The starting design is a 94-residue minibinder that lays its first and third helices, together with a loop, against a largely helical site on a DinB family protein from a Chloroflexota bacterium. All structures and binding effects described here are computed, not measured.

Target sequence: MSDSETSRRWLMKALREASGEMYDLMMRALRDSMPDAEALINRAWRHETISAWQLGHLLFQDVEDLPLHDYEWLEQVNVPDCYEQLREWYSTREQISAVLYMISSFEWERTANHRFQGELSVESIVRSMHQTDLEILNTLRAQLQPT

Starting binder sequence: MSEEERKERLEVIEEKFEAVKADLHEKFRLFELGGDSVDITKEEKKEILEDIISQFEEVRDAILEVYDPDDEEANNLLEDTEVLIEALEYLASQ

Co-folded model of the target and the binder:
């Protein structure tokens, strides 16, 4: 197995392992009225929604340039309540997990240009998701009591 | 069963696994990943997912028939198959 394949399998496992913990801690943060719980959930939900759109276009729409629907849509959509945001976040994570476990090595390297973010690849989007997971988990773990 | 025969059966199983993955990949064009609307009902999506889950379950069962816990390739194939089944079962339940 190549170094890039090993790194990608590690990322896939990291995203999957984080999803259960993040769901449980974000749900607990809401139930315990943790300060900024709604902001953390909104951040996770927005990032996952944008990531799913970008991945869908890269993998299934065969585009050279990513549309800016992610910015326009999010400005216009009614934001669901935090429990619905969390449910949607988890559902989206499960869809992305299935996609990542089924795509080929060369699909991980597919790229498109984003006007504001520059060149994005499937791999770079997944790495950004992992980084966002870590930041949110660090905040949740620091503010919630161990169970 | 000889080790050569076991490895040959695993190669056939892997070919089936890849075929089911290719079918799933094609079907994901009909799902809402990426935000574009597709004219497929929740019931149609569930039926598609349940069919693919059934095929992955056949793959899982076949791997277990020739399973050797020391065979890393077989362990990876089993893990991937089980993750796909779990994720697709969740999606089919929505």
């Amino acid at each position: 197995m190549s170094d890039s394949e090993t790194s990608r399998r590690w990322l896939m496992k990291a995203l999957r392992e984080a999803s259960g913990e993040m769901y449980d801690l974000m749900m607990r943060a809401l139930r315990d009225s943790m300060p900024d719980a709604e902001a953390l959930i909104n951040r996770a939900w927005r990032h996952e929604t944008i990531s799913a759109w970008q991945l869908g276009h890269l993998l299934f729409q065969d585009v050279e340039d990513l549309p800016l629907h992610d910015y326009e849509w999010l400005e216009q959509v009614n934001v669901p309540d935090c429990y619905e945001q969390l449910r949607e976040w988890y559902s989206t994570r499960e869809q992305i997990s299935a996609v990542l476990y089924m795509i080929s090595s060369f699909e991980w390297e597919r790229t498109a240009n984003h006007r504001f973010q520059g060149e994005l690849s499937v791999e770079s989007i997944v790495r950004s998701m992992h980084q966002t997971d870590l930041e949110i988990l660090n905040t949740l773990r620091a503010q919630l009591q161990p169970t | 069963m000889s080790e050569e025969e076991r490895k040959e059966r695993l190669e056939v199983i892997e070919e089936k696994f890849e075929a089911v993955k290719a079918d799933l990949h094609e079907k994901f064009r009909l799902f809402e990943l990426g935000g574009d609307s597709v004219d497929i009902t929740k019931e149609e999506k569930k039926e598609i997912l349940e069919d693919i889950i059934s095929q992955f379950e056949e793959v899982r069962d076949a791997i277990l028939e020739v399973y050797d816990p020391d065979d890393e390739e077989a362990n990876n194939l089993l893990e991937d198959t089980e993750v796909l089944i779990e994720a697709l079962e969740y999606l089919a339940s929505q």

On the binder's first helix, Lys21, Leu24, His25 and Phe28 gather around the target's Met102, with Phe28 also covering Phe60, Ala98 and Val99. On its third helix, Glu79, Asp80 and Glu86 form salt bridges with the target's Lys13, Arg9 and Arg16, respectively. Each candidate carries substitutions in the binder and is compared with the parent, the best design so far.

The first candidate carries Arg29→Lys, Leu33→Ile, Glu86→Gln and Leu91→Ile, and its affinity is predicted to rise. In the loop, Ile33 keeps leucine's contacts with the target's Ala52 and Val99 and adds Phe60, Gln95 and Ile96. The other three lose contact: Lys29 only grazes the target's Phe60, Gln86 gives up the salt bridge to Arg16, and Ile91 retains Gln95 but not Glu94. Fuller loop packing is a plausible source of the gain, though no substitution is tested alone. This candidate becomes the parent.

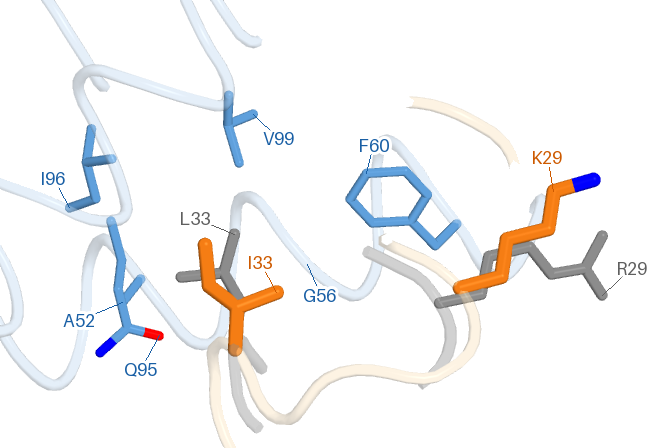
Leu33→Ile and Arg29→Lys near the target's Ala52, Phe60, Gln95, Ile96 and Val99, with old side chains gray, new ones orange and target residues blue. Dashes in these pictures mark polar contacts in a single prediction; the description keeps to bonds found in a majority of the models.

With Glu79→Asp and Asp80→Glu, the modelled interaction suffers badly. Glu80 preserves the contacts with the target's Arg9 and Tyr101, but Asp79 loses the salt bridges to Arg9 and Lys13. Aspartate is one methylene shorter than glutamate and probably cannot reach them. The parent stays.

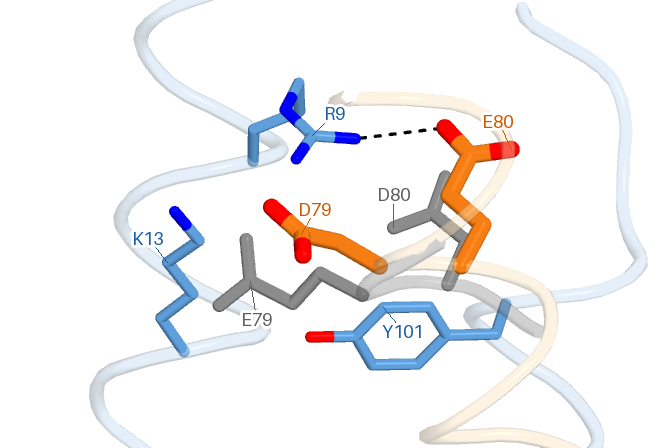
Asp80→Glu and Glu79→Asp beside the target's Arg9, Lys13 and Tyr101.

The binder is next changed by His25→Lys and Ile91→Leu. What follows for predicted binding is impairment. Lys25 replaces a hydrogen bond to the target's Glu107 with a salt bridge and still touches Met102, but loses Phe60. Leu91 meets Gln95 as isoleucine does. The histidine ring may therefore be worth more than an added charge pair, and neither substitution is kept.

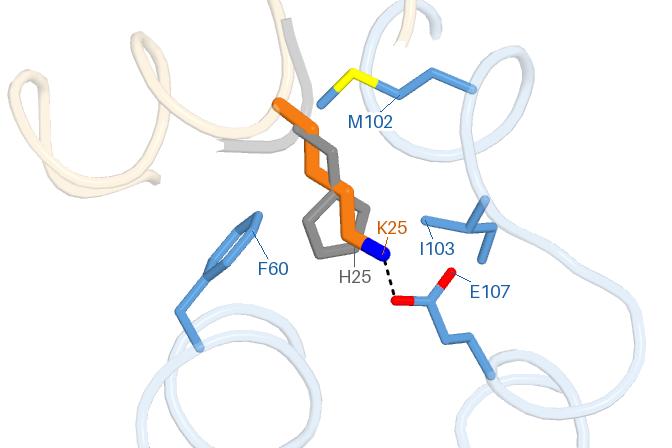
His25→Lys among the target's Phe60, Met102, Ile103 and Glu107.

Should the binder carry Glu79→Met alone, its computed affinity falls steeply. Methionine rests against the target's Lys13 but forms neither of glutamate's salt bridges, and the binder's His25 also slips off Phe60. Length without a polar partner for the target appears insufficient here, so glutamate remains.

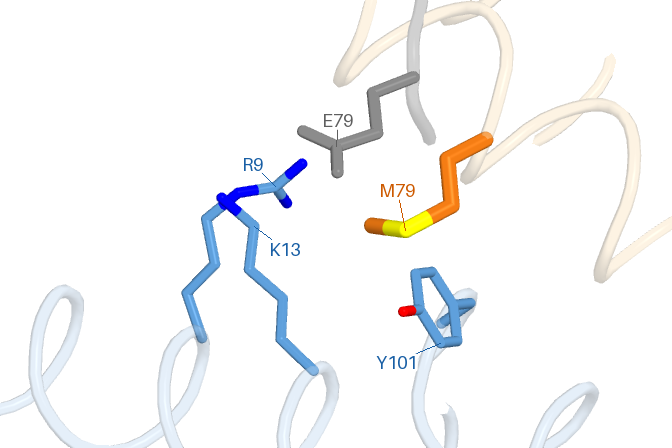
Glu79→Met with the target's Arg9, Lys13 and Tyr101.

In the Phe17→Met candidate, the predicted interaction benefits. Neither side chain at this first-helix position touches the target steadily, so the contacts do not explain the gain. Met17 is carried forward in the new parent.

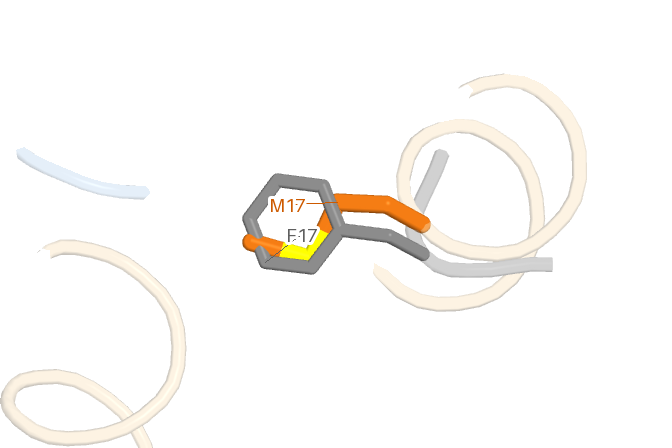
Phe17→Met, with no target residue close enough to be drawn.

Phe28→Glu and Leu84→His together bring a severe impairment of predicted binding, and the candidate cannot be placed reliably on the target. In the parent, Phe28 covers the target's Phe60, Ala98, Val99 and Met102, while Leu84 lies against Ala98 and Tyr101. Charged or polar groups would be costly to bury on this oily surface. Both are discarded.

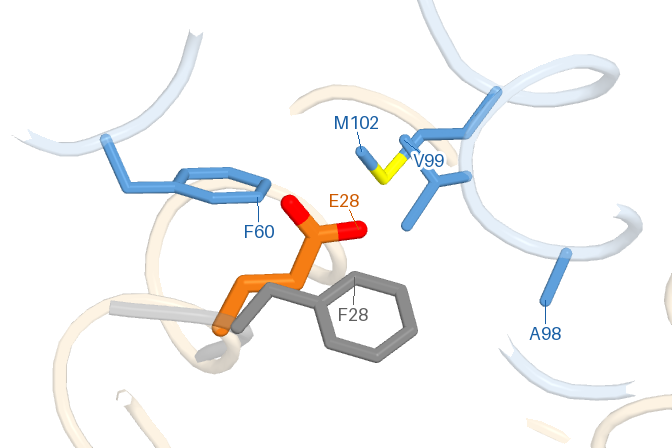
Phe28→Glu, superimposed on the parent's pose, with the target's Phe60, Ala98, Val99 and Met102.

With Lys21→Asn and Glu79→Leu, expected affinity drops sharply, and the binding position is again uncertain. Asparagine lacks the long aliphatic stem that Lys21 lays on the target's Met102, and leucine cannot reproduce the salt bridge to Lys13. Either loss could contribute, and the parent is retained.

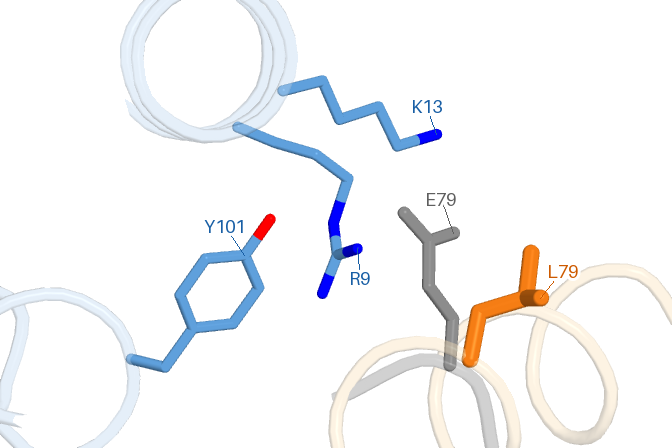
Glu79→Leu, superimposed on the parent's pose, near the target's Arg9, Lys13 and Tyr101.

Under Leu24→Lys, Asn76→Asp, Leu84→Glu and Ala87→Gly, the computed interaction suffers heavily, with no dependable placement of the binder. The original residues touch the target's Met102, Arg9, Ala98 with Tyr101, and Ala98, respectively. Aspartate might suit Arg9, but two leucines become charged at nonpolar contacts, and glycine removes a methyl group while tending to weaken a helix. None is adopted.

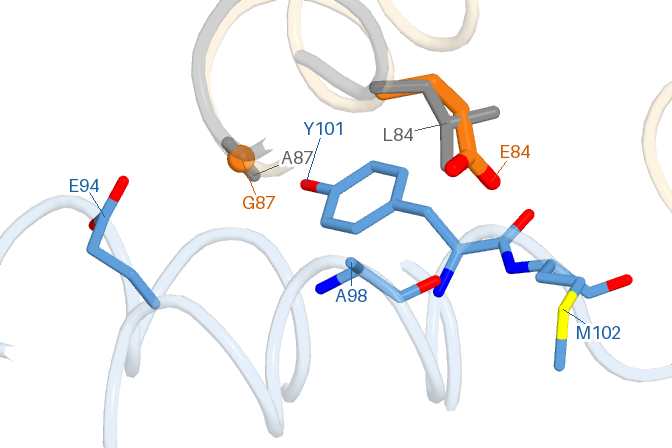
Leu84→Glu and Ala87→Gly, superimposed on the parent's pose, opposite the target's Glu94, Ala98, Tyr101 and Met102.

Another candidate combines His25→Asp and Tyr90→Gln. What follows is a large loss of predicted binding. Asp25 keeps the target's Met102 but loses Phe60 and the hydrogen bond to Glu107, which its charge may repel. Gln90 keeps the target's Glu94 but leaves the target's Tyr90 and Ser91. New links from the binder's Glu79 to Arg16 and its Gln94 to Ser91 apparently cannot compensate, and both rings stay.

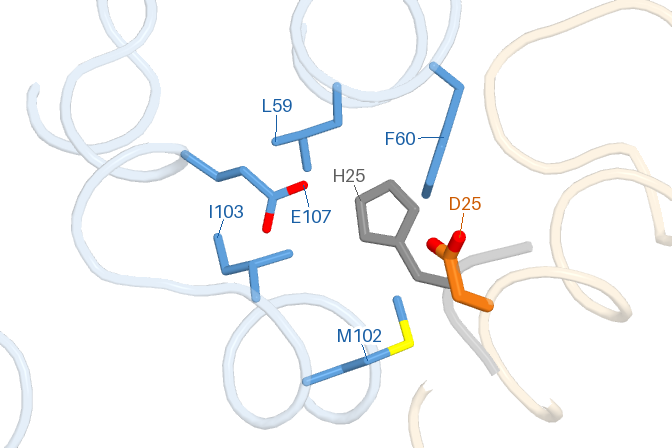
His25→Asp beside the target's Phe60, Met102 and Glu107.

Should the binder carry Ile91→Trp, its modelled affinity falls a long way. Both residues lie against the target's Gln95, so the larger side chain gains no new partner. The contacts leave the penalty unexplained, although the indole may be too bulky for this spot. Isoleucine is kept.

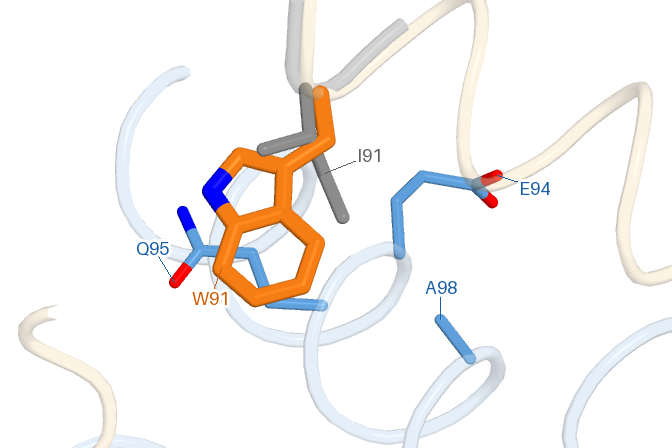
Ile91→Trp facing the target's Glu94, Gln95 and Ala98.

With Phe28→Met, Val83→Trp, Gln86→Tyr and Ile91→Tyr, the predicted interaction suffers greatly, and no trustworthy binding arrangement emerges. Position 28 loses its ring over the target's nonpolar patch, while three large aromatics replace third-helix residues that meet Arg16, Tyr101 and Gln95. In the parent, Gln86 now hydrogen-bonds to Arg16. Crowding is a reasonable suspicion, but blame cannot be divided, and the parent stands.

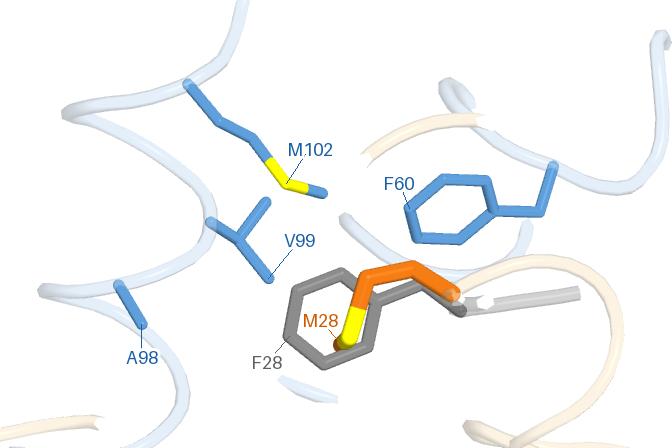
Phe28→Met with the target's Phe60, Ala98, Val99 and Met102.

The binder is then changed by Glu32→Asp, Glu79→Val, Val83→Gln and Leu88→Met, and computed binding is impaired. Gln83 adds hydrogen bonds to the target's Arg16 and keeps valine's packing there and on Tyr101. Val79, however, forfeits the Lys13 salt bridge and only brushes Arg9, while positions 32 and 88 lose faint contacts with Gln61 and Ala98. The loss at 79 may outweigh any gain at 83. The set is dropped.

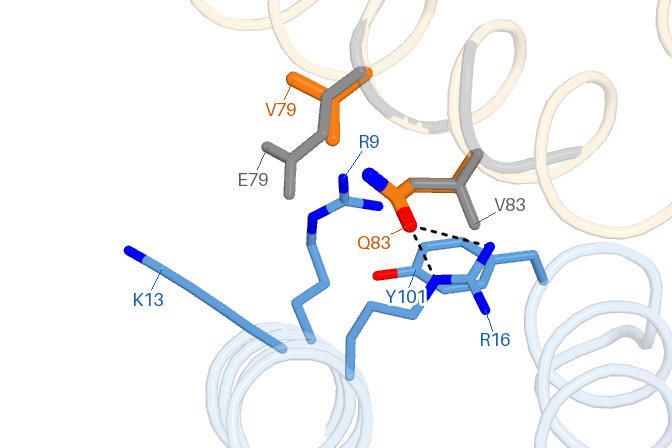
Val83→Gln and Glu79→Val near the target's Arg9, Lys13, Arg16 and Tyr101.

Given Leu24→Val, Glu79→Leu, Val83→Ala and Gln86→Glu, expected affinity falls far below the parent's. Val24 and Ala83 keep their partners with smaller side chains, and Glu86 forms a salt bridge to the target's Arg16, but Leu79 makes no lasting contact. Elsewhere the binder's Gly34 and Leu84 gain the target's Ala52 and Met102, while its His25 loses Met102 and its Phe28 loses Phe60. This suggests a shifted, poorer fit, and the parent is unchanged.

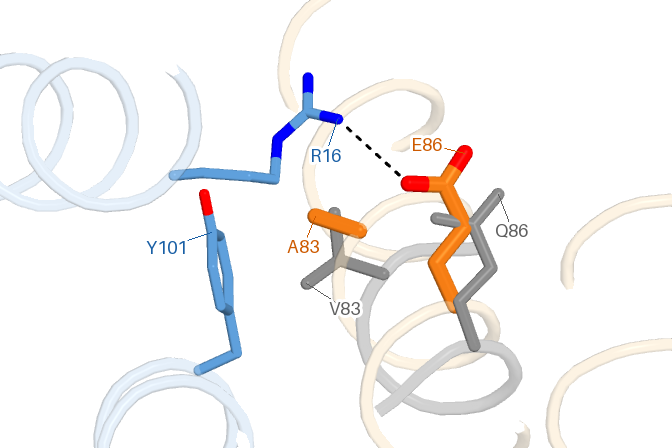
Val83→Ala and Gln86→Glu against the target's Arg16 and Tyr101.

With Gln86→Glu alone, the predicted interaction is essentially unaffected. A hydrogen bond to the target's Arg16 becomes a salt bridge, and either seems adequate. This substitution is thus unlikely to explain the preceding candidate's decline. Gln86 stays.

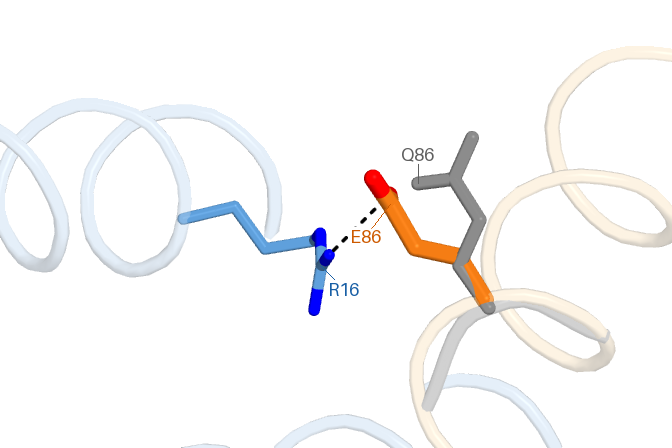
Gln86→Glu next to the target's Arg16.

The next candidate pairs Phe28→Trp with Glu79→His. What follows for modelled binding is enhancement. Trp28 keeps all four of phenylalanine's partners and extends to the target's Gln95. His79 gives up the salt bridge but packs against Lys13 and Tyr101 and hydrogen-bonds to the tyrosine. Position 79 may therefore need a polar group that reaches the target, whether charged or not. The two contributions cannot be separated, and both pass into the new parent.

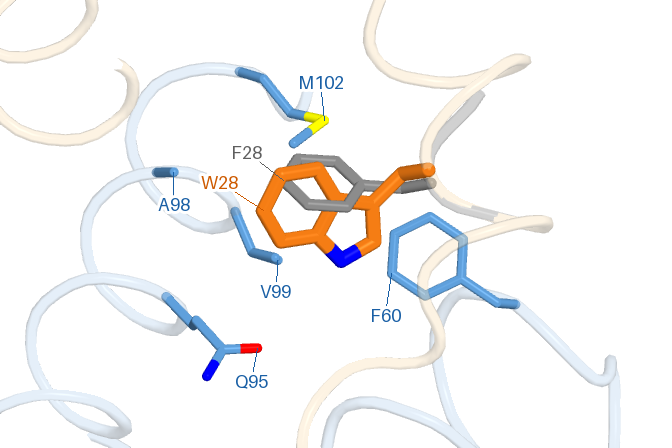
Phe28→Trp over the target's Phe60, Gln95, Ala98, Val99 and Met102.

Should the binder carry Leu24→Trp and Lys29→Ile, its predicted affinity falls. Trp24 touches the target's Met102 as leucine does, and Ile29 loses a marginal contact with Phe60. The binder's Phe31, Phe56 and Leu84 gain contacts, but its His25 leaves Phe60 and Met102 and its Trp28 leaves Ala98. The added bulk may displace well-seated neighbours, and neither substitution is retained.

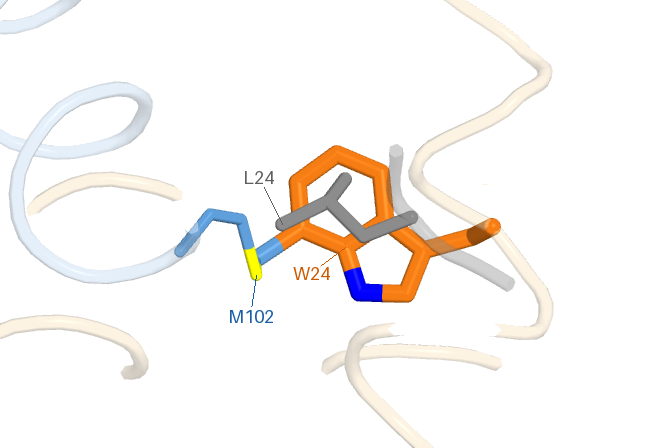
Leu24→Trp beside the target's Met102.

The best design overall is the Phe28→Trp, Glu79→His candidate, which inherits Phe17→Met, Arg29→Lys, Leu33→Ile, Glu86→Gln and Leu91→Ile. It is predicted to bind far better than the starting design, and its interface is modelled with confidence.

Final binder sequence: MSEEERKERLEVIEEKMEAVKADLHEKWKLFEIGGDSVDITKEEKKEILEDIISQFEEVRDAILEVYDPDDEEANNLLHDTEVLIQALEYIASQ

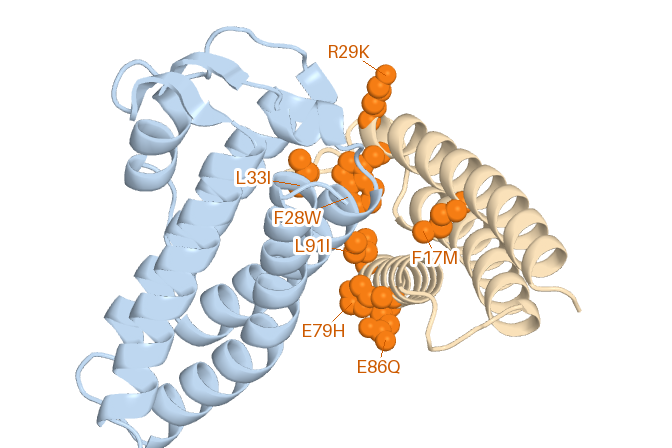
The final complex, with the target pale blue, the binder pale orange and side chains that differ from the start as orange spheres.

The predictions favor a binder that covers the target's nonpolar patch of Phe60, Ala98, Val99 and Met102 with a large aromatic at position 28, supported by Lys21, Leu24, Leu84 and, in the loop, Ile33. His25 suits the edge of this patch, combining ring packing with a hydrogen bond to the target's Glu107. Facing the target's Arg9, Lys13, Arg16 and Tyr101, they favor histidine or glutamate at 79, with Asp80, a compact Val83 and either glutamine or glutamate at 86. The binder's Tyr90 and Ile91 complete the interface, and Met17 helps without touching the target.

The predictions disfavor nonpolar residues at 79 and large aromatics at 91. With less certainty, since these come only in combinations, they also warn against aspartate at 79, charges at 24, 28 or 84, tryptophan at 24, and giving up the rings at 25 and 90.